# A minibinder against antibiotic biosynthesis monooxygenase

The target is antibiotic biosynthesis monooxygenase from Actinomycetes.

Target sequence: MVIVSGHLVVDPAAREDYLDGCRDVVRAARESPGCLDFALSADLLDPARINILELWESQAAVDSFRGDGVGEEQGAAIRSASVHEHDVATTRRLA

Starting binder: SRERLKREIEEIKEFAEETGKKFFKILYKIVKELYDKGEDEDVIAEYMIYWKAAKKIAEKELRERRR

Here is the predicted structure of the unmutated complex.
Amino acid sequence: MVIVSGHLVVDPAAREDYLDGCRDVVRAARESPGCLDFALSADLLDPARINILELWESQAAVDSFRGDGVGEEQGAAIRSASVHEHDVATTRRLA
Amino acid sequence: SRERLKREIEEIKEFAEETGKKFFKILYKIVKELYDKGEDEDVIAEYMIYWKAAKKIAEKELRERRR
Repeated sequence: MVIVSGHLVVDPAAREDYLDGCRDVVRAARESPGCLDFALSADLLDPARINILELWESQAAVDSFRGDGVGEEQGAAIRSASVHEHDVATTRRLA
Repeated sequence: SRERLKREIEEIKEFAEETGKKFFKILYKIVKELYDKGEDEDVIAEYMIYWKAAKKIAEKELRERRR
């Protein structure tokens, strides 16, 4: 399982419009094969911050949705300091 | 590369103009400003994380409108 998490920072005056513009992206992601969850949310405290959470069954599912990945083994040339992918070994339900 | 990044930023501008969608307009403003300041390519790329997905959706919508 792959988790993508982090945040983006935008002009506070533009955040609502940015999120509104992402509605189709979120819808398409949630309909994509292997998507378990996909959310973009306004941060509760920081008006410039958009929180990202994506859950995918596999790396292949993420790559299929996102389009061309950053160069394969050279994906390290583009490193997000605020958005990361996590390869999850185990999952346990709490509720 | 910085050249490829510049090309993508100009493509975002073109999509903003062609589609009128706020997403592309806002994205262009953000990444263009960062690019002109000489910001690190990796930082700029974060803001473009959904750009290709949004582009595919917009292209599909444009094709459907031309029926």

All structures and changes in binding described here are computed predictions, not laboratory measurements.

## Binder helices 2 and 3

The first mutant has alanine in place of Phe23 and tryptophan in place of Tyr47. In the starting binder, which serves as the template until a mutant surpasses it, Phe23 of helix 2 rests against target Tyr18, Gly21 and Cys22. Tyr47 of helix 3 touches target Val9 and hydrogen-bonds to its backbone. When binding is modelled, the result is a loss relative to the template. The mutant cannot be placed reliably on the target, and the effects of removing one ring and enlarging another cannot be separated.

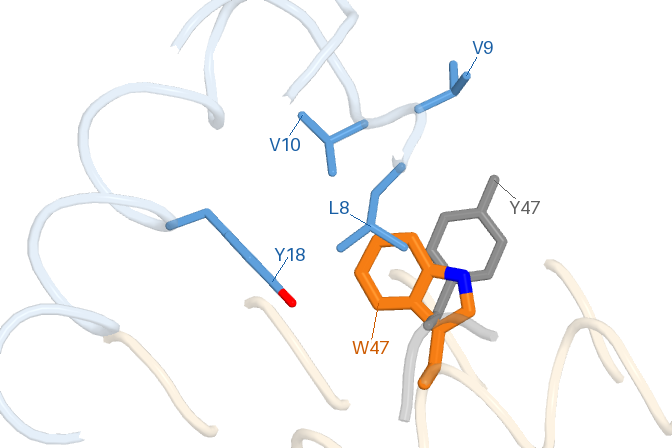
Tryptophan (orange) in place of Tyr47 (gray), laid onto the template's pose, with target Leu8, Val9, Val10 and Tyr18 (blue). The close-ups each come from a single predicted structure, whose polar contacts are dashed; some don't hold up in repeat predictions, and the text doesn't count them.

Asp42, in binder helix 3, has no lasting contact with the target. Were the binder to take on glycine here, the expected result would be essentially no change in binding. Gly42 only grazes target Ile78, and the acid it replaces seems to contribute little. The template is kept.

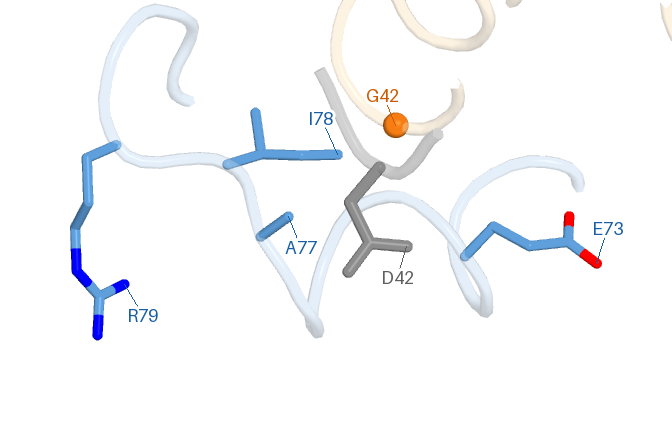
Glycine in place of Asp42, with target Glu73, Ala77, Ile78 and Arg79.

Further along the helix, proline goes in place of Ile49, which leans on target Arg66. In the prediction, this mutant looks like a worse binder than the template. No dependable arrangement of the complex emerges. Proline lacks the amide hydrogen used in helical hydrogen bonding and may distort the helix here.

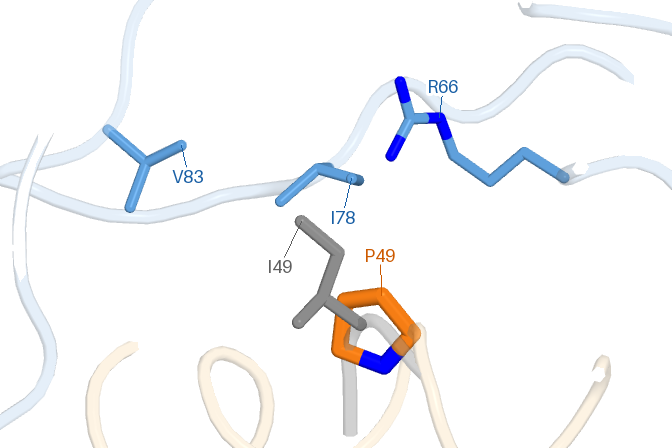
Proline in place of Ile49, with target Arg66, Ile78 and Val83.

Proline in place of Asp42 is next paired with arginine in place of Tyr50. The aspartate has no regular partner, whereas the tyrosine lies against target Val25, Phe38 and Leu40 and hydrogen-bonds to target Glu54. In comparison to the template, this mutant shows a loss of predicted affinity, and its position on the target is uncertain. Arginine could in principle pair with Glu54 but probably suits the nonpolar neighbours poorly. The proline may share the blame.

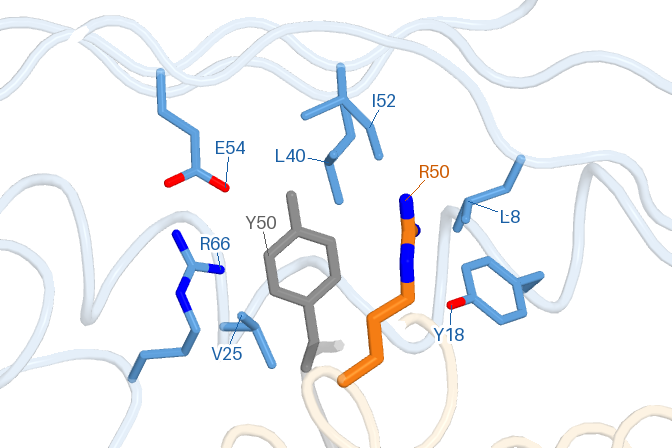
Arginine in place of Tyr50, laid onto the template's pose, with target residues including Val25, Leu40 and Glu54.

## The surface around target Tyr18 and Gly21

Glutamine in place of binder Phe23 puts a polar amide where a ring covers target Tyr18, Gly21 and Cys22. Computed binding comes out roughly level with the template, which is retained. Gln23 touches target Gly21 and hydrogen-bonds to its backbone, perhaps compensating for the lost ring. Elsewhere, binder Tyr47 gains contact with target Leu8, and binder Ile49 draws away from target Arg66.

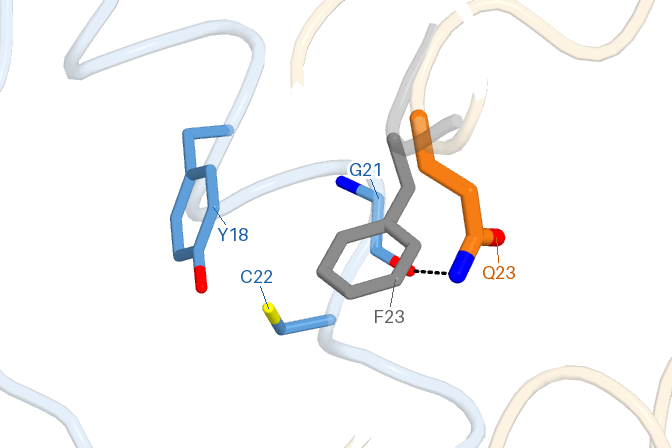
Glutamine in place of Phe23, with target Tyr18, Gly21 and Cys22.

Another mutant combines leucine in place of the same Phe23 with valine in place of Ile30, a helix 2 residue that touches target Val10. Were the binder to take on both, the predicted result would be an improvement in binding, so this becomes the template. Leu23 still meets target Tyr18 and Gly21, while Val30 merely brushes target Val9 and Val10. Binder Tyr47 and Tyr50 settle against target Leu8 and Glu54, respectively, and Ile49 loosens from target Arg66. Smaller side chains may let helix 3 seat differently, though neither replacement can be credited alone.

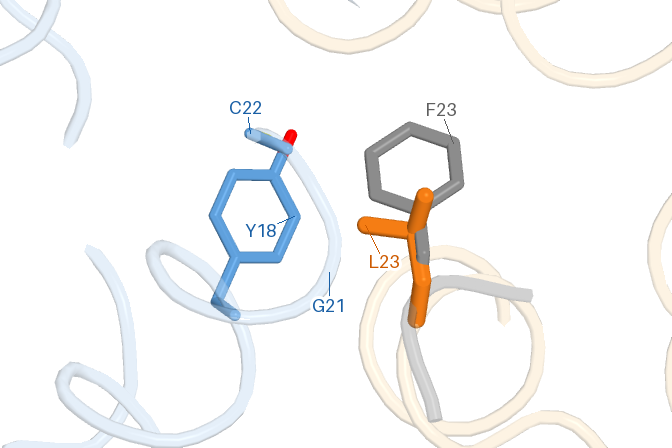
Leucine in place of Phe23, with target Tyr18, Gly21 and Cys22.

## Helix 3 and the region around target Arg66

Lysine in place of Asp42 comes together with phenylalanine in place of Ile49. In the present template, Asp42 skims target Arg79 and Ser80, and Ile49 lightly touches target Ile52, Arg66 and Val83. As modelled, the mutant looks like a worse binder than the template. It has no well-defined placement, so contacts cannot show which replacement is responsible.

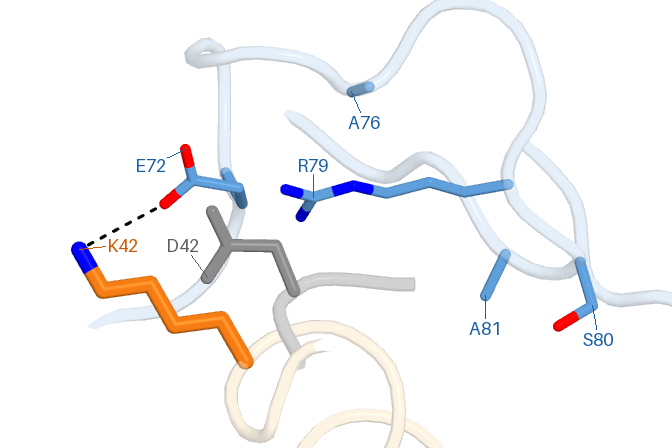
Lysine in place of Asp42, with target residues including Glu72, Arg79 and Ser80.

Proline is then put in place of binder Lys52, which just reaches target Arg66 and Gly67. In comparison to the template, the binder carrying it shows a loss of computed affinity, with no trustworthy bound arrangement. Proline may alter helix 3 in a way that this particular sequence does not accommodate.

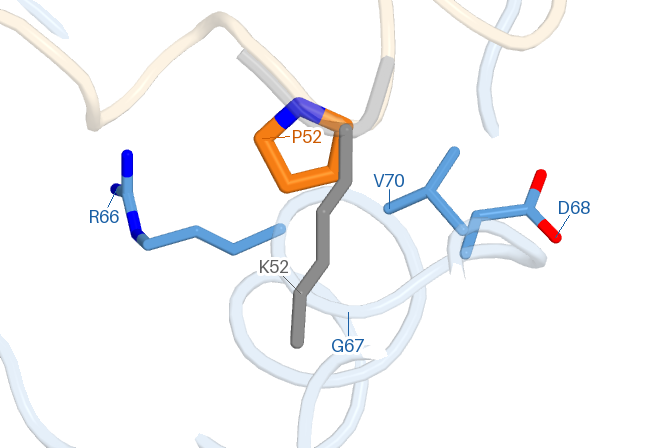
Proline in place of Lys52, with target Arg66, Gly67, Asp68 and Val70.

Phenylalanine in place of Ile49 and proline in place of Lys52 are now combined, changing both of these loose neighbours of target Arg66. When binding is computed, the result is a gain over the template, and both replacements are carried forward. The binder shifts on the target: Phe49 presses against target Leu8, Arg66 and Val83, and Pro52 meets target Gly69. Binder Lys21 and Lys22 form salt bridges with target Asp24 and Asp20, respectively, while binder Glu46 gives up packing against target Ser82 and Val83 and its hydrogen bond to the Val83 backbone.

Each replacement has previously appeared in a losing mutant. One plausible reading is that proline adjusts the helix in a way that pays off only when the larger ring is there to reach the nonpolar surface.

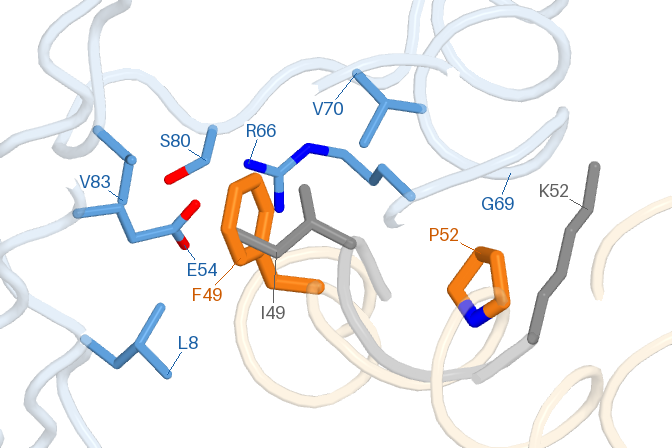
Phenylalanine in place of Ile49 and proline in place of Lys52, with target residues including Leu8, Arg66, Gly69 and Val83.

The adjacent binder residue, Ala53, sits against target Phe65. Were lysine to take its place, the expected result would be a large loss of binding. Lys53 still touches Phe65, but binder Lys56 loses its hydrogen bond to the backbone of target Ser64, and binder Lys22 and Ile26 part from target Gly21 and Tyr18. A long, charged side chain probably fits badly here, with effects that spread to helix 2.

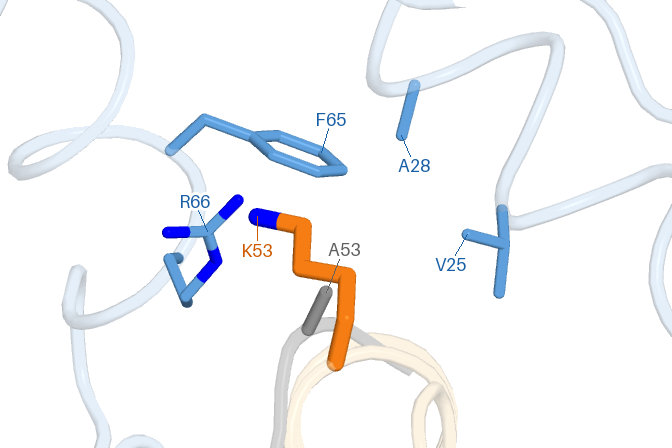
Lysine in place of Ala53, with target Val25, Ala28, Phe65 and Arg66.

## The nonpolar contacts and their flanks

Phenylalanine returns in place of binder Leu23, which now rests only on target Gly21. In the prediction, this mutant looks like a better binder than the template, and it takes over that role. The ring spans target Gly21, Cys22 and Val25, although the salt bridges from binder Lys21 to target Asp24 and from binder Lys22 to target Asp17 disappear. Leucine was part of an earlier gain, so the preferred side chain apparently depends on how the binder is seated.

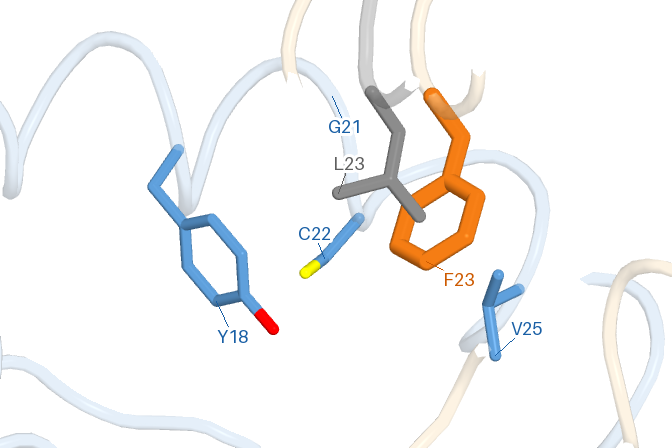
Phenylalanine in place of Leu23, with target Tyr18, Gly21, Cys22 and Val25.

Lysine in place of Asp42 is now tried alone, in a template where the aspartate makes no persistent contact. In comparison to that template, the mutant shows about the same predicted affinity and is not adopted. Lys42 also finds no partner, which may explain the indifference. Binder Glu8, Ala45 and Glu46 gain contacts with target Ala76, Ile78 and Val9, respectively, without evident benefit.

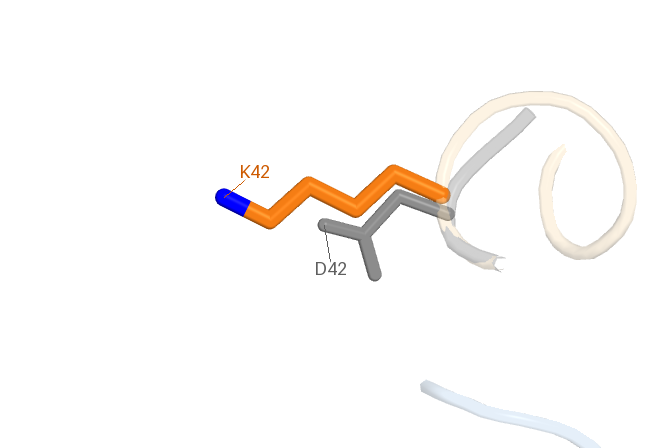
Lysine in place of Asp42, with no target residue near enough to be drawn.

Leucine in place of Phe49 is paired with glutamate in place of Ala53. The ring contacts target Leu8, Ile52, Arg66, Ile78 and Val83, and the alanine contacts target Phe65 and Arg66. Modelled binding falls far below that of the template. The binder moves, with Leu49 retaining only target Arg66 and Val83, and Glu53 lying against target Val25 and Phe65. Helix 2 rearranges its contacts, and Lys22 loses its salt bridge to target Asp20. Reduced packing at position 49 and a charge against nonpolar surface at position 53 could each contribute.

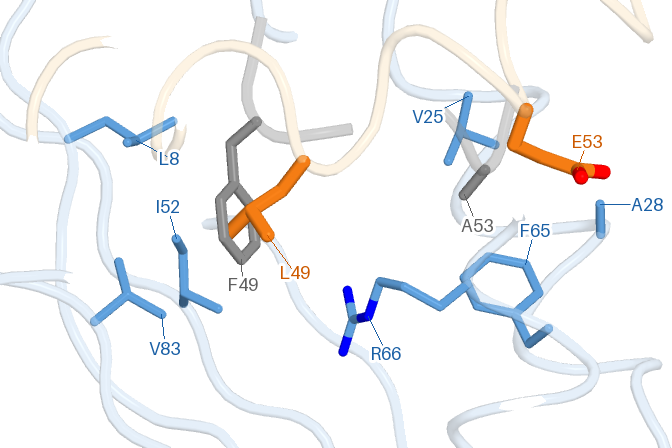
Leucine in place of Phe49 and glutamate in place of Ala53, with target residues including Val25, Phe65, Arg66 and Val83.

The next mutant has threonine in place of Ile26, which touches target Asp17, and aspartate in place of Glu59, a helix 3 residue with no stable target contact. Were the binder to take on both, binding would be expected to stay much the same. Thr26 keeps the contact with Asp17 and Asp59 remains unengaged, suggesting that both sites tolerate modest changes. The template stands.

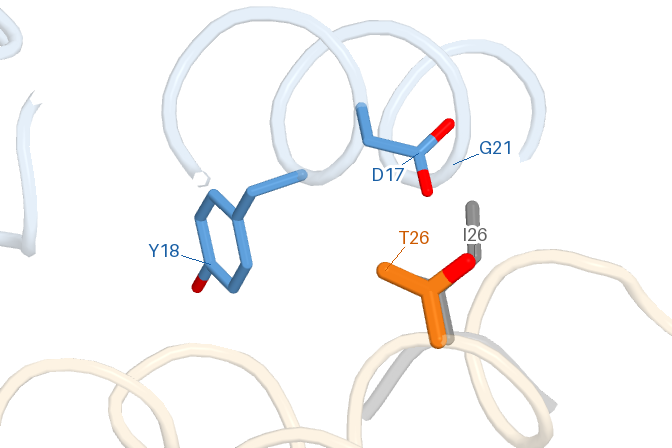
Threonine in place of Ile26, with target Asp17, Tyr18 and Gly21.

Tryptophan in place of Phe23 accompanies tyrosine in place of Phe49. The former phenylalanine covers target Gly21, Cys22 and Val25, and the latter occupies the patch around target Leu8, Ile52 and Val83. As computed, this mutant looks like a far worse binder than the template, and it has no reliable placement. The bulkier indole may crowd its site, or the added hydroxyl may be buried without a partner; the pair does not distinguish these explanations.

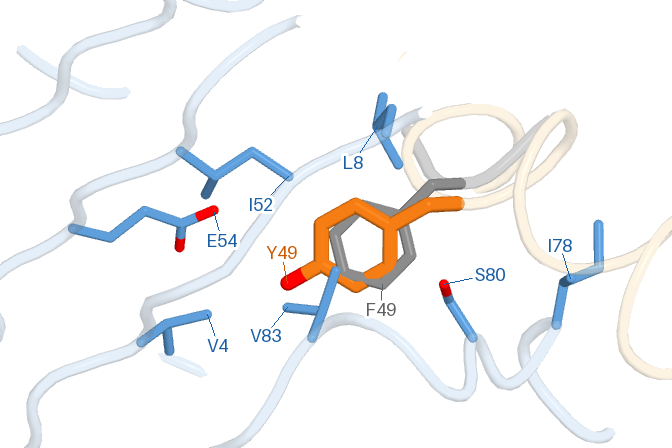
Tyrosine in place of Phe49, with target residues including Leu8, Ile52, Ile78 and Val83.

## The sites near target Ile78, Tyr18 and Glu54

Aspartate goes in place of binder Glu8, which grazes target Gln74 and Ile78 from helix 1, and isoleucine in place of Val30, which now has no consistent contact. In comparison to the template, the mutant shows a gain in predicted affinity and becomes the new template. Asp8 only brushes target Ile78, whereas Ile30 reaches target Tyr18. That added nonpolar contact is a plausible cause, but neither replacement is tested alone.

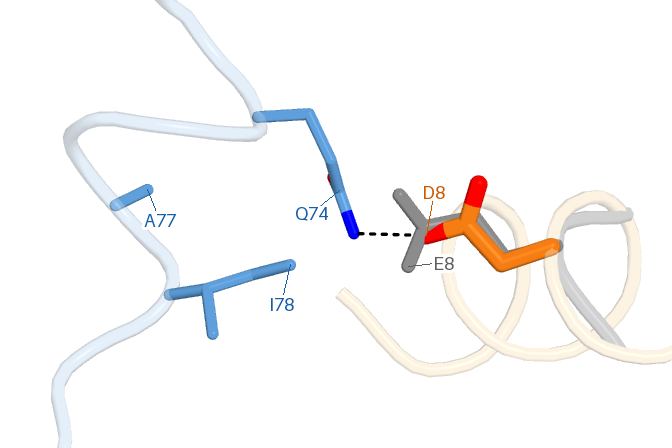
Aspartate in place of Glu8, with target Gln74, Ala77 and Ile78.

Valine in place of Asp8, beside target Ile78, is combined with lysine in place of Tyr50. The tyrosine nestles among target Val25, Phe38, Leu40, Glu54 and Phe65, hydrogen-bonding to Glu54. When binding is modelled, the result is a large loss relative to the template, with no convincing bound arrangement. Lysine probably cannot stand in for a broad ring in this mostly nonpolar site, though the valine may also contribute.

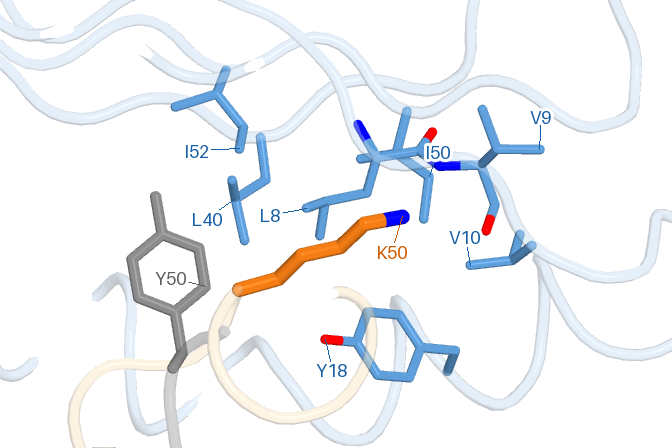
Lysine in place of Tyr50, laid onto the template's pose, with target residues including Leu8, Tyr18, Leu40 and Ile52.

Valine in place of Tyr50 changes that same site alone. Were the binder to take on this replacement, the predicted result would be a large loss of binding. The mutant cannot be positioned with confidence. Nonpolar character alone appears insufficient: valine lacks the reach of the ring and the hydroxyl for target Glu54, and it is also less suited to a helix.

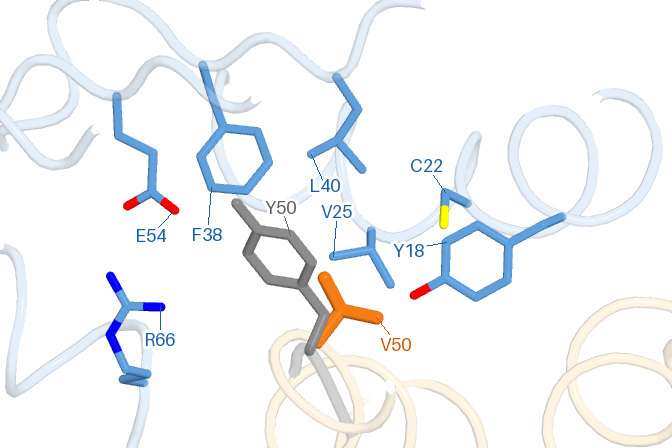
Valine in place of Tyr50, with target residues including Val25, Phe38, Leu40 and Glu54.

## The interface as a whole

The best design is the template that acquired Asp8 and regained Ile30: SRERLKRDIEEIKEFAEETGKKFFKILYKIVKELYDKGEDEDVIAEYMFYWPAAKKIAEKELRERRR

It is predicted to bind far better than the starting binder, with a confidently modelled interface. Because positions 23 and 30 have reverted, it differs only by aspartate in place of Glu8, phenylalanine in place of Ile49 and proline in place of Lys52.

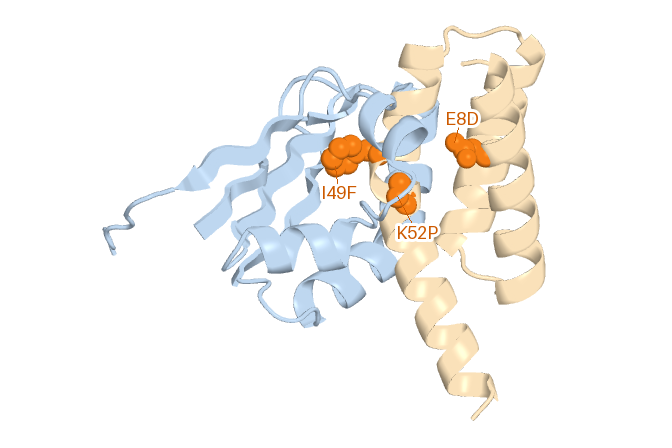
The final complex, with the target pale blue, the binder pale orange and the side chains that differ from the start as orange spheres.

The predictions favor an interface built on aromatic side chains of particular sizes. On binder helix 3, Tyr50 lies among target Val25, Phe38, Leu40 and Phe65 while hydrogen-bonding to target Glu54. Phe49, favored in company with Pro52, covers target Leu8, Ile52 and Val83, and a small Ala53 fits against target Phe65. Binder Tyr47 adds packing against target Val10 and Tyr18 and a hydrogen bond to the backbone of target Asp11.

On helix 2, the final arrangement favors Phe23 across target Gly21, Cys22 and Val25, flanked by Ile30 against target Tyr18 and Lys22 paired with target Asp20. Binder positions 26, 42 and 59 tolerate some variation.

The predictions argue most directly against valine at binder position 50, lysine at 53, proline at 49, and proline at 52 without Phe49. Paired replacements also caution, less conclusively, against a positive charge at 50, glutamate at 53, leucine or tyrosine at 49, alanine at 23, and tryptophan at 23 or 47.